The starting design is an 89-residue minibinder that sets three of its strands against a TF-B3 domain-containing protein from Trifolium.

Target sequence: MHVPPYFVGDLSDELDDLAYTHDDRFFDLSCEKTLNYFDVSSGYLLLPFDGFGEYAFHQTCTSIKLVDDCGNVWFCSLISVTFPCKHFKIGGQWSRLVAARRLTVGSVITFGAQPDANNETLYLILDP

Starting binder sequence: GRTMRLKDPEKLKEVLERIERLAKGKSASEKLKQIYSVVKDPAEYTVTLRVDEENNKVYVVVMDKNNNLEIFEFEVSEEAVKELEKYLQ

The predicted pose of the binder on its target:
């Protein structure tokens, strides 16, 4: 008579709480961008002032954290630019995020923030 | 710098071809292909030419109705800046 061979001790319950998921409230203000060559290769991500950056960022803010959809935190610079148009450039560890997540031209990213913001953090969906 | 919005598809093509001829560097042709792939109907996009005479650069700024922003930078000669400025208001 064989023993039930698939009975194993239950050690897995403690691991179920390790997965990261964004809070939906982080995306009350959002922007979707299909990455271009500049975004992938220059060390900077461009985000528009109109419709997103004007509500997401204080123009005197010089840093921002990016939190990706795995919960990793990336420490970035934030630069307000007026020429050739009003926009924001996100630098710093952006290039490391691009490499780590293997982002390419044509990758689609959704950025989440709160409106009326002095947001210190943007939340990213990299694989919608 | 001077600004021009490009609403006429034939004028847009003329300007982009001129930029291709005048721009320096290996990437100009690839940037123009990217611009054409983004601009499907000029009436659905705002395409703006901006000239930075001080730094000998020209920008093609593309914005759609959903605030998707793309900026294409071209390095040009001083003479090319003056030629391109003739298209500006």
């Amino acid at each position: 008579m064989h023993v039930p061979p698939y009975f194993v001790g239950d050690l897995s319950d403690e691991l179920d709480d390790l997965a990261y998921t964004h809070d939906d409230r982080f995306f009350d203000l959002s922007c979707e961008k299909t990455l271009n060559y500049f975004d992938v290769s220059s060390g900077y991500l461009l985000l528009p002032f109109d419709g997103f950056g004007e509500y997401a960022f204080h123009q005197t803010c010089t840093s921002i954290k990016l939190v990706d959809d795995c919960g990793n935190v990336w420490f970035c610079s934030l630069i307000s630019v007026t020429f050739p148009c009003k926009h924001f450039k996100i630098g710093g560890q952006w290039s490391r995020l691009v490499a780590a997540r293997r982002l390419t031209v044509g990758s689609v990213i959704t950025f989440g923030a709160q409106p009326d913001a002095n947001n210190e953090t943007l939340y990213l969906i990299l694989d919608p | 710098g001077r600004t021009m919005r490009l609403k006429d598809p034939e004028k847009l093509k003329e300007v982009l071809e001129r930029i291709e001829r005048l721009a320096k560097g290996k990437s100009a042709s690839e940037k123009l292909k990217q611009i054409y792939s983004v601009v499907k109907d000029p009436a659905e996009y705002t395409v703006t030419l901006r000239v930075d005479e001080e730094n000998n650069k020209v920008y093609v700024v593309v914005m759609d109705k959903n605030n998707n922003l793309e900026i294409f930078e071209f390095e040009v000669s001083e003479e090319a800046v003056k030629e391109l400025e003739k298209y500006l208001q």

On the binder's second strand, R50 and D52 meet target F83, and R50 also reaches target P84. On the third, Y59 and V61 cover the same target loop, F83 to C85. On the fourth, L69 and I71 extend the interface to target K33, L46, P48 and H87.

All structures and binding effects here, however plausible, are computed rather than measured. Each round makes substitutions in the parent, the best binder so far, and is judged against it.

Problem 1. Binder L69 touches target P48, C85 and H87 and makes a backbone hydrogen bond to target K33. Would the binder bind better or worse after L69->P?

Solution. Far better, by prediction, and this variant becomes the parent. P69 rests against target L46 and H87, giving up the hydrogen bond. Binder I71 leaves target L46, binder M63 reaches target C85, and binder N66 and N67 gain hydrogen bonds to the backbones of target E32 and D50, respectively. Proline restricts the backbone, which may hold its neighbours where they can form these bonds.

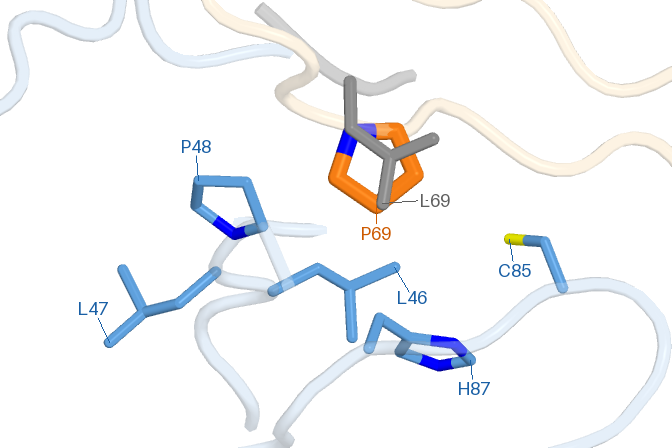
L69->P, with the old side chain gray, the new one orange, and target L46, P48, C85 and H87 blue. The close-ups each come from a single predicted structure, whose polar contacts are dashed; the text counts only contacts that most of the models share.

Problem 2. Binder N67 hydrogen-bonds to the backbone of target D50, while binder N68 bonds to that of target E32 and touches target K33 and P48. Predict the direction in which N67->L/N68->W shifts affinity.

Solution. Downward; predicted affinity drops sharply. W68 keeps its hydrogen bond and spreads over target C31, E32, K33, L47, P48 and F111. However, binder L67 and N66 lack the parent's hydrogen bonds, and P69 trades target L46 and H87 for P48. The added bulk seems not to repay these losses, though neither substitution is tested alone.

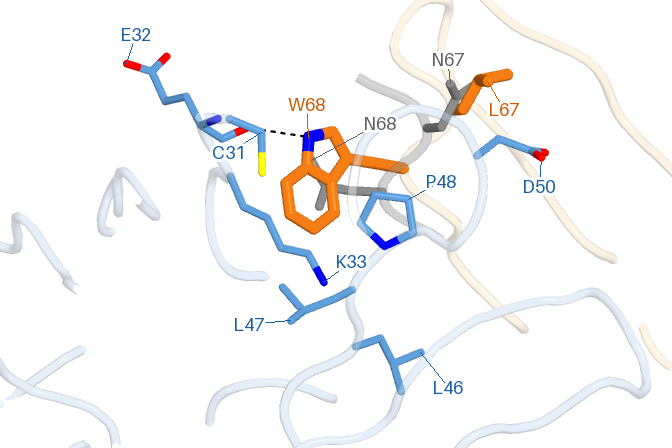
N67->L/N68->W beside target C31, E32, K33, P48 and D50.

Problem 3. Binder R50 lies against target F83 and P84 and hydrogen-bonds to the latter's backbone. Classify R50->N as affinity-enhancing, affinity-reducing or neutral.

Solution. Neutral in the prediction, so the parent stays. N50 preserves the packing and the hydrogen bond, although binder I71 slips off target C85. Arginine's length and charge appear dispensable here.

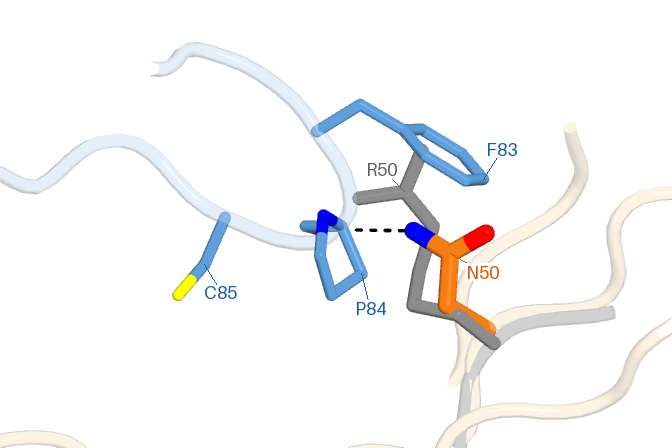
R50->N next to target F83, P84 and C85.

Problem 4. The ring of binder Y59 sits against target F83 and P84. Y59->E: keep or toss, binding-wise?

Solution. Toss; modelled binding worsens greatly. The variant cannot be placed reliably on the target, so its contacts are unknown. A charged carboxylate is probably a poor replacement for an aromatic ring against phenylalanine and proline.

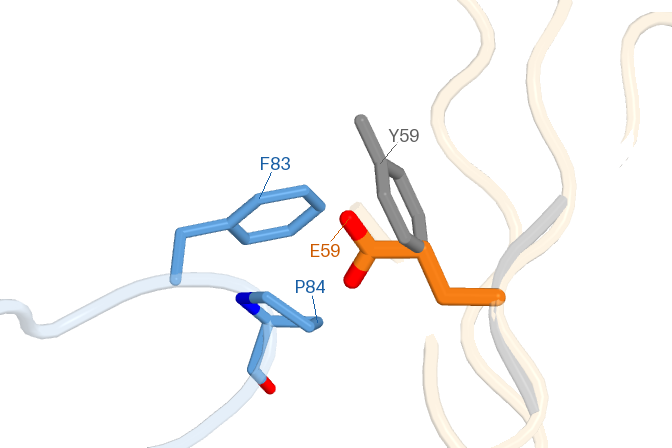
Y59->E overlaid on the parent's pose, with target F83 and P84.

Problem 5. Binder T3, on the first strand, has no lasting contact with the target; binder R50 meets target F83 and P84. Would binding be better or worse after T3->K/R50->V?

Solution. Better, as computed, and both substitutions pass into the new parent. K3 only grazes target P84, while V50 keeps the packing on target F83 and P84 without arginine's hydrogen bond. A compact hydrophobic residue that favors strands plausibly suits these rings, but the gain belongs to the pair.

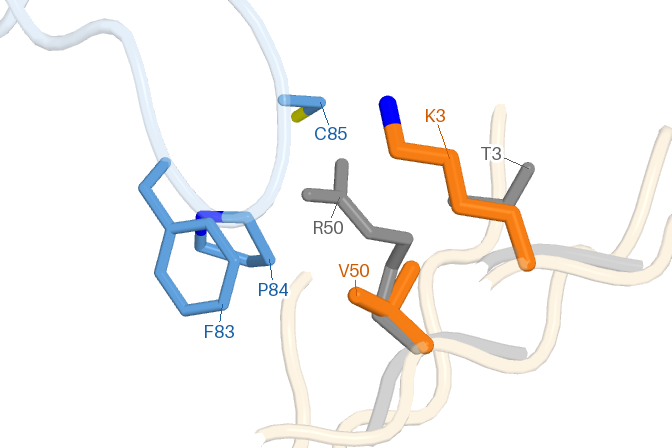
T3->K/R50->V near target F83, P84 and C85.

Problem 6. Binder N68 bonds to the backbone of target E32 and leans on target K33 and P48. Which way does N68->Q shift affinity?

Solution. Downward; affinity is expected to drop. Q68 retains those contacts and binder P69 gains target P48, but binder N66 and N67 lose their hydrogen bonds to the target backbone. A longer side chain may push its neighbours out of position.

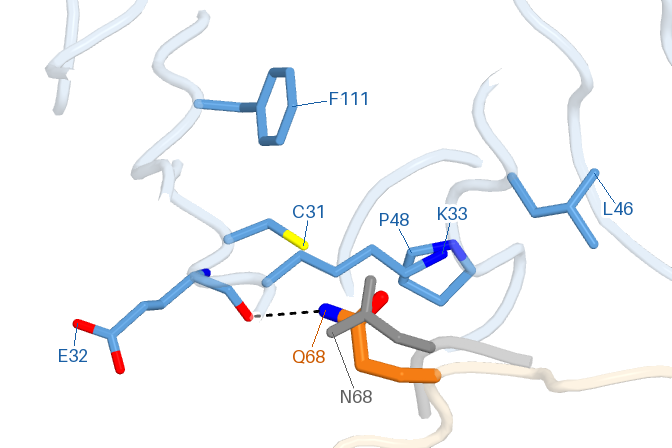
N68->Q among target C31, E32, K33, L46, P48 and F111.

Problem 7. Binder V58 lies on the third strand and makes no regular contact with the target. Is V58->A affinity-enhancing, affinity-reducing or neutral?

Solution. Predicted to be neutral, and not carried forward. A58 does not engage the target either. Side chains alternate sides along a strand, so this one probably points away from the face that binder Y59 presents.

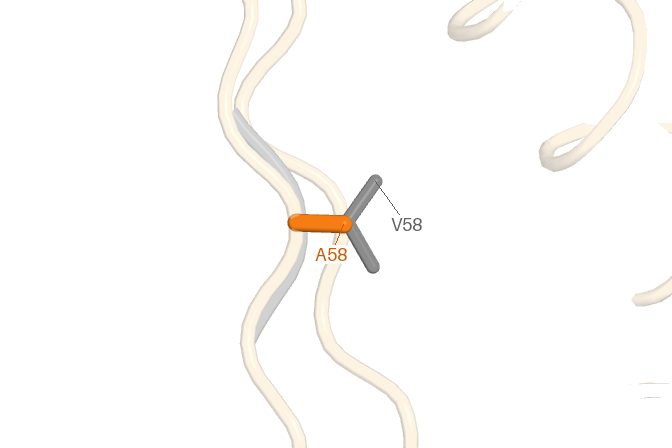
V58->A, with no target residue near enough to draw.

Problem 8. Neither binder T48, on the second strand, nor binder E53, in a loop, consistently touches the target. T48->L/E53->P: keep or toss?

Solution. Either; computed binding is about the same, and the parent stays. Both new residues remain out of the interface. Binder M63 and I71 lose touch with target C85, suggesting some tolerance in the packing there.

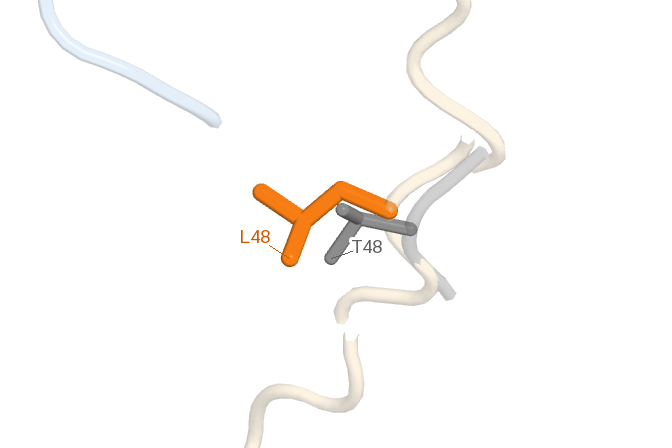
The T48->L substitution, with no target residue within drawing range.

Problem 9. Binder N67 bonds to the backbone of target D50, and binder P69 rests on target L46 and H87. Would the binder bind better or worse after N67->Q/P69->R?

Solution. Much worse, the prediction says, and no dependable binding arrangement emerges. Arginine may sacrifice the shape that proline imposes, and glutamine may be too long for the hydrogen bond, but their effects cannot be separated.

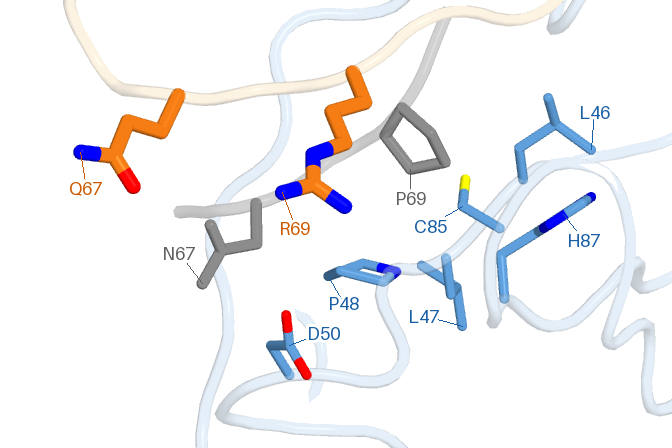
N67->Q/P69->R with target L46, P48, D50, C85 and H87.

Problem 10. Binder V58 and E75, the latter on the fourth strand, both sit outside the interface. Predict the direction in which V58->A/E75->D moves affinity.

Solution. Neither direction; expected affinity is about unchanged, and the parent is retained. A58 and D75 form no persistent target contacts, which probably explains why shortening these side chains matters little.

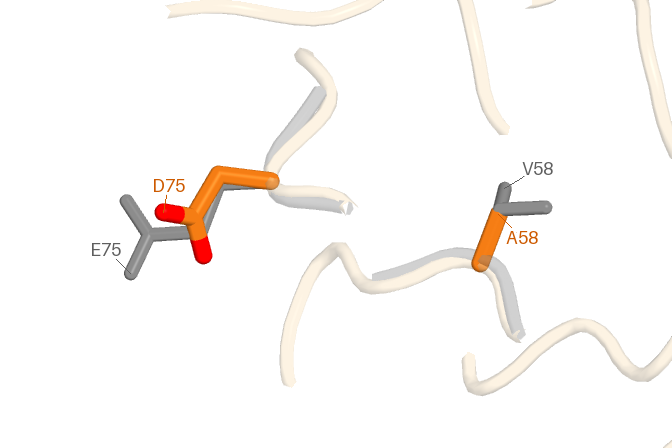
V58->A/E75->D, too far from the target for any of its residues to appear.

Problem 11. Binder P69 contacts target L46 and H87, and binder I71 contacts target P84 and C85. Classify P69->T/I71->V as affinity-enhancing, affinity-reducing or neutral.

Solution. Strongly affinity-reducing, as modelled. T69 merely brushes target K33, L46 and C85, while V71 holds target P84 but loses C85. Looser packing along the fourth strand is a likely cause, and either substitution could contribute.

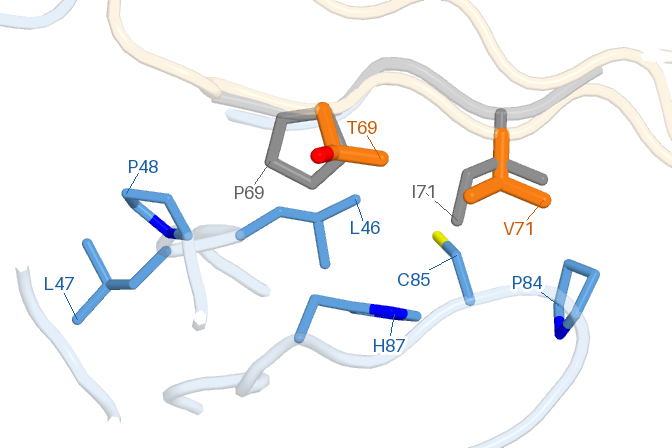
P69->T/I71->V facing target L46, P48, P84, C85 and H87.

Problem 12. Binder E70 lies against N36, in a target loop. E70->M: keep or toss, binding-wise?

Solution. Either; predicted binding hardly moves, so the parent keeps E70. M70 still meets target N36, and binder N66 picks up target C31. The contact at position 70 apparently does not depend on a negative charge.

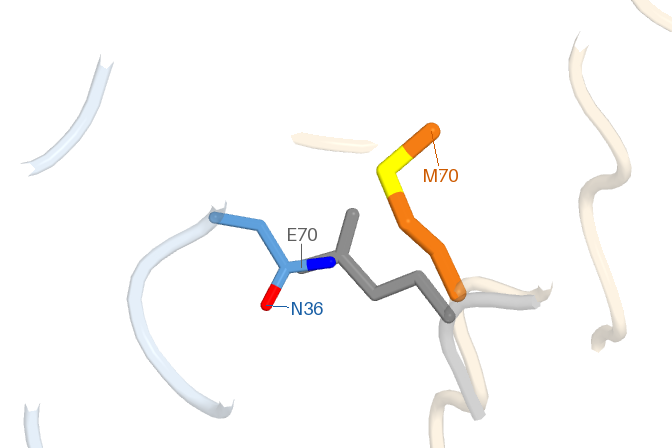
E70->M alongside target N36.

Problem 13. Binder E70 touches target N36, and its neighbour I71 touches target P84 and C85. Is binding better or worse after E70->I/I71->L?

Solution. Worse, according to the prediction. I70 stays on target N36, while L71 keeps target P84 but exchanges C85 for L46. Since position 70 tolerates methionine, leucine's different branching at 71 is a reasonable suspect, although isoleucine at 70 is not tested alone.

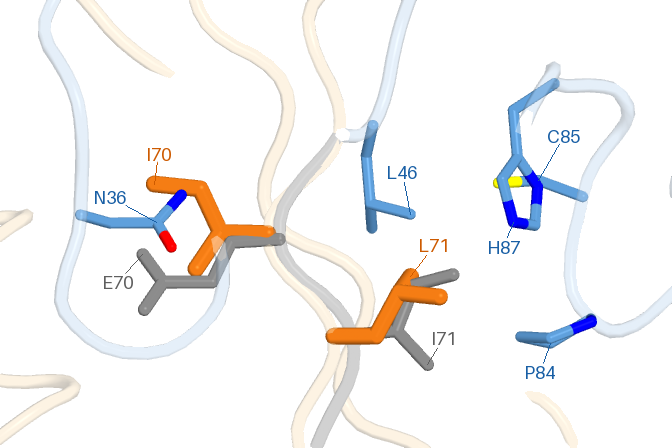
E70->I/I71->L with target N36, L46, P84, C85 and H87.

Problem 14. Binder Y59 covers target F83 and P84. In which direction does Y59->R shift affinity?

Solution. Downward; computed affinity falls steeply. R59 still reaches target F83 and P84, and binder I71 loses target C85, a loss tolerated in rounds 3 and 8. The contacts alone therefore do not explain the drop. With glutamate also faring badly, the inference is that this site prefers an aromatic ring to a charge of either sign.

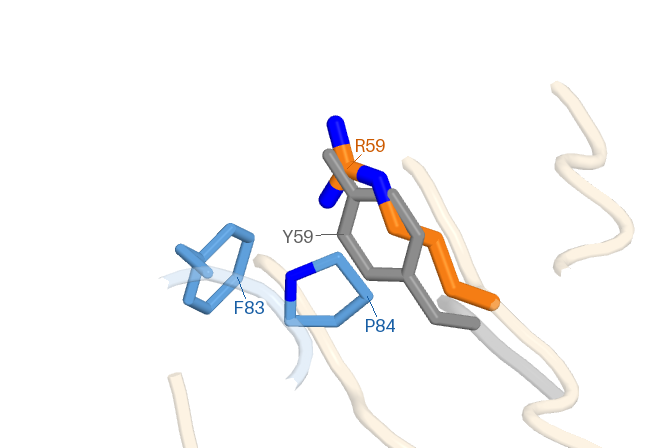
Y59->R against target F83 and P84.

Problem 15. Binder Y59 meets target F83 and P84, and binder V61 meets target P84 and C85. Does Y59->Q/V61->A enhance affinity, reduce it or leave it alone?

Solution. It is predicted to reduce it greatly, and the binder's placement becomes uncertain. Both substitutions remove nonpolar surface facing the target loop. That fits the other results at position 59, though it leaves the share of V61->A unknown.

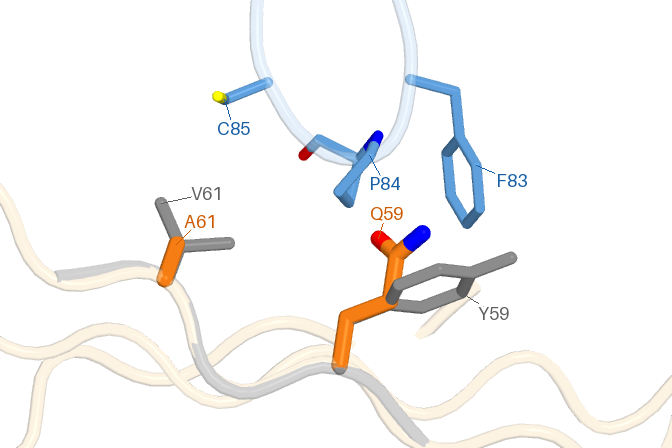
Y59->Q/V61->A superimposed on the parent's pose, with target F83, P84 and C85.

Problem 16. Binder N67 hydrogen-bonds to the backbone of target D50, and binder I71 sits on target P84 and C85. N67->M/I71->E: keep or toss?

Solution. Toss; binding is expected to be far weaker, and there is no trustworthy pose to inspect. Methionine lacks asparagine's hydrogen-bonding amide, and glutamate brings charge to a nonpolar patch. Either or both may be responsible.

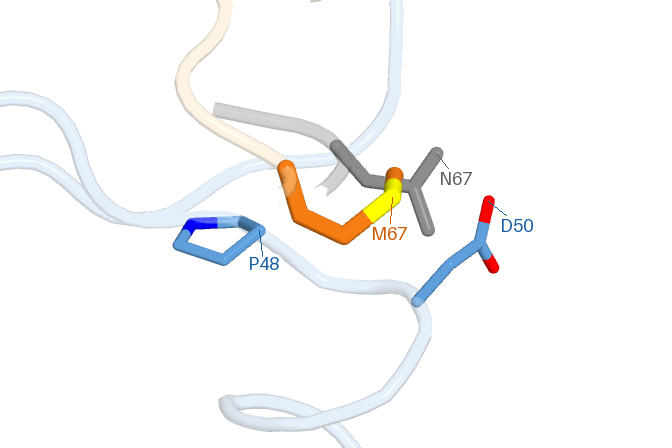
N67->M laid over the parent's pose, near target P48 and D50.

The best design overall comes from round 5 and carries T3->K/R50->V/L69->P. It is predicted to bind far better than the starting design, with a confidently modelled interface.

Final binder sequence: GRKMRLKDPEKLKEVLERIERLAKGKSASEKLKQIYSVVKDPAEYTVTLVVDEENNKVYVVVMDKNNNPEIFEFEVSEEAVKELEKYLQ

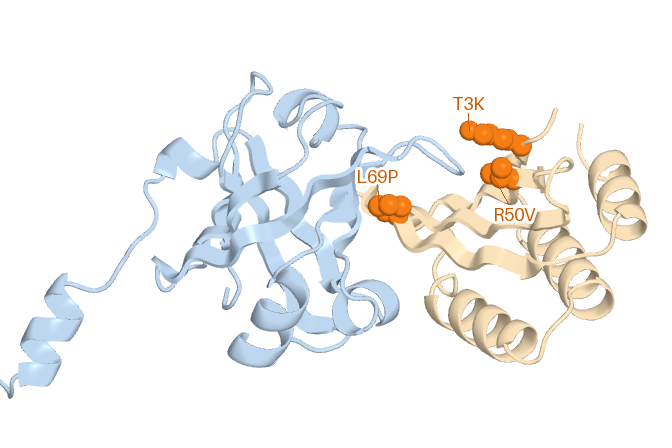
The whole final complex, with the target pale blue, the binder pale orange, and side chains that differ from the start as orange spheres.

The predictions favor a binder that covers the target's F83, P84 and C85 loop with mostly nonpolar side chains. Binder Y59 is the clearest case, and V50, V61, M63 and I71 complete the patch, with D52 also touching target F83. Binder position 50 accepts arginine or asparagine about equally, and valine does better when paired with K3.

They also favor proline at binder position 69, against target L46 and H87, preceded by short polar side chains: binder N66 and N68 bonding to the backbone of target E32, and binder N67 to that of target D50. The changes tried at binder positions 48, 53, 58 and 75 make little difference, nor does methionine at 70. The predictions disfavor charge at binder position 59, a longer side chain at 68, and every paired substitution tried that replaces N67, P69 or I71. Extra contact does not appear worth the loss of the hydrogen bonds to the target backbone.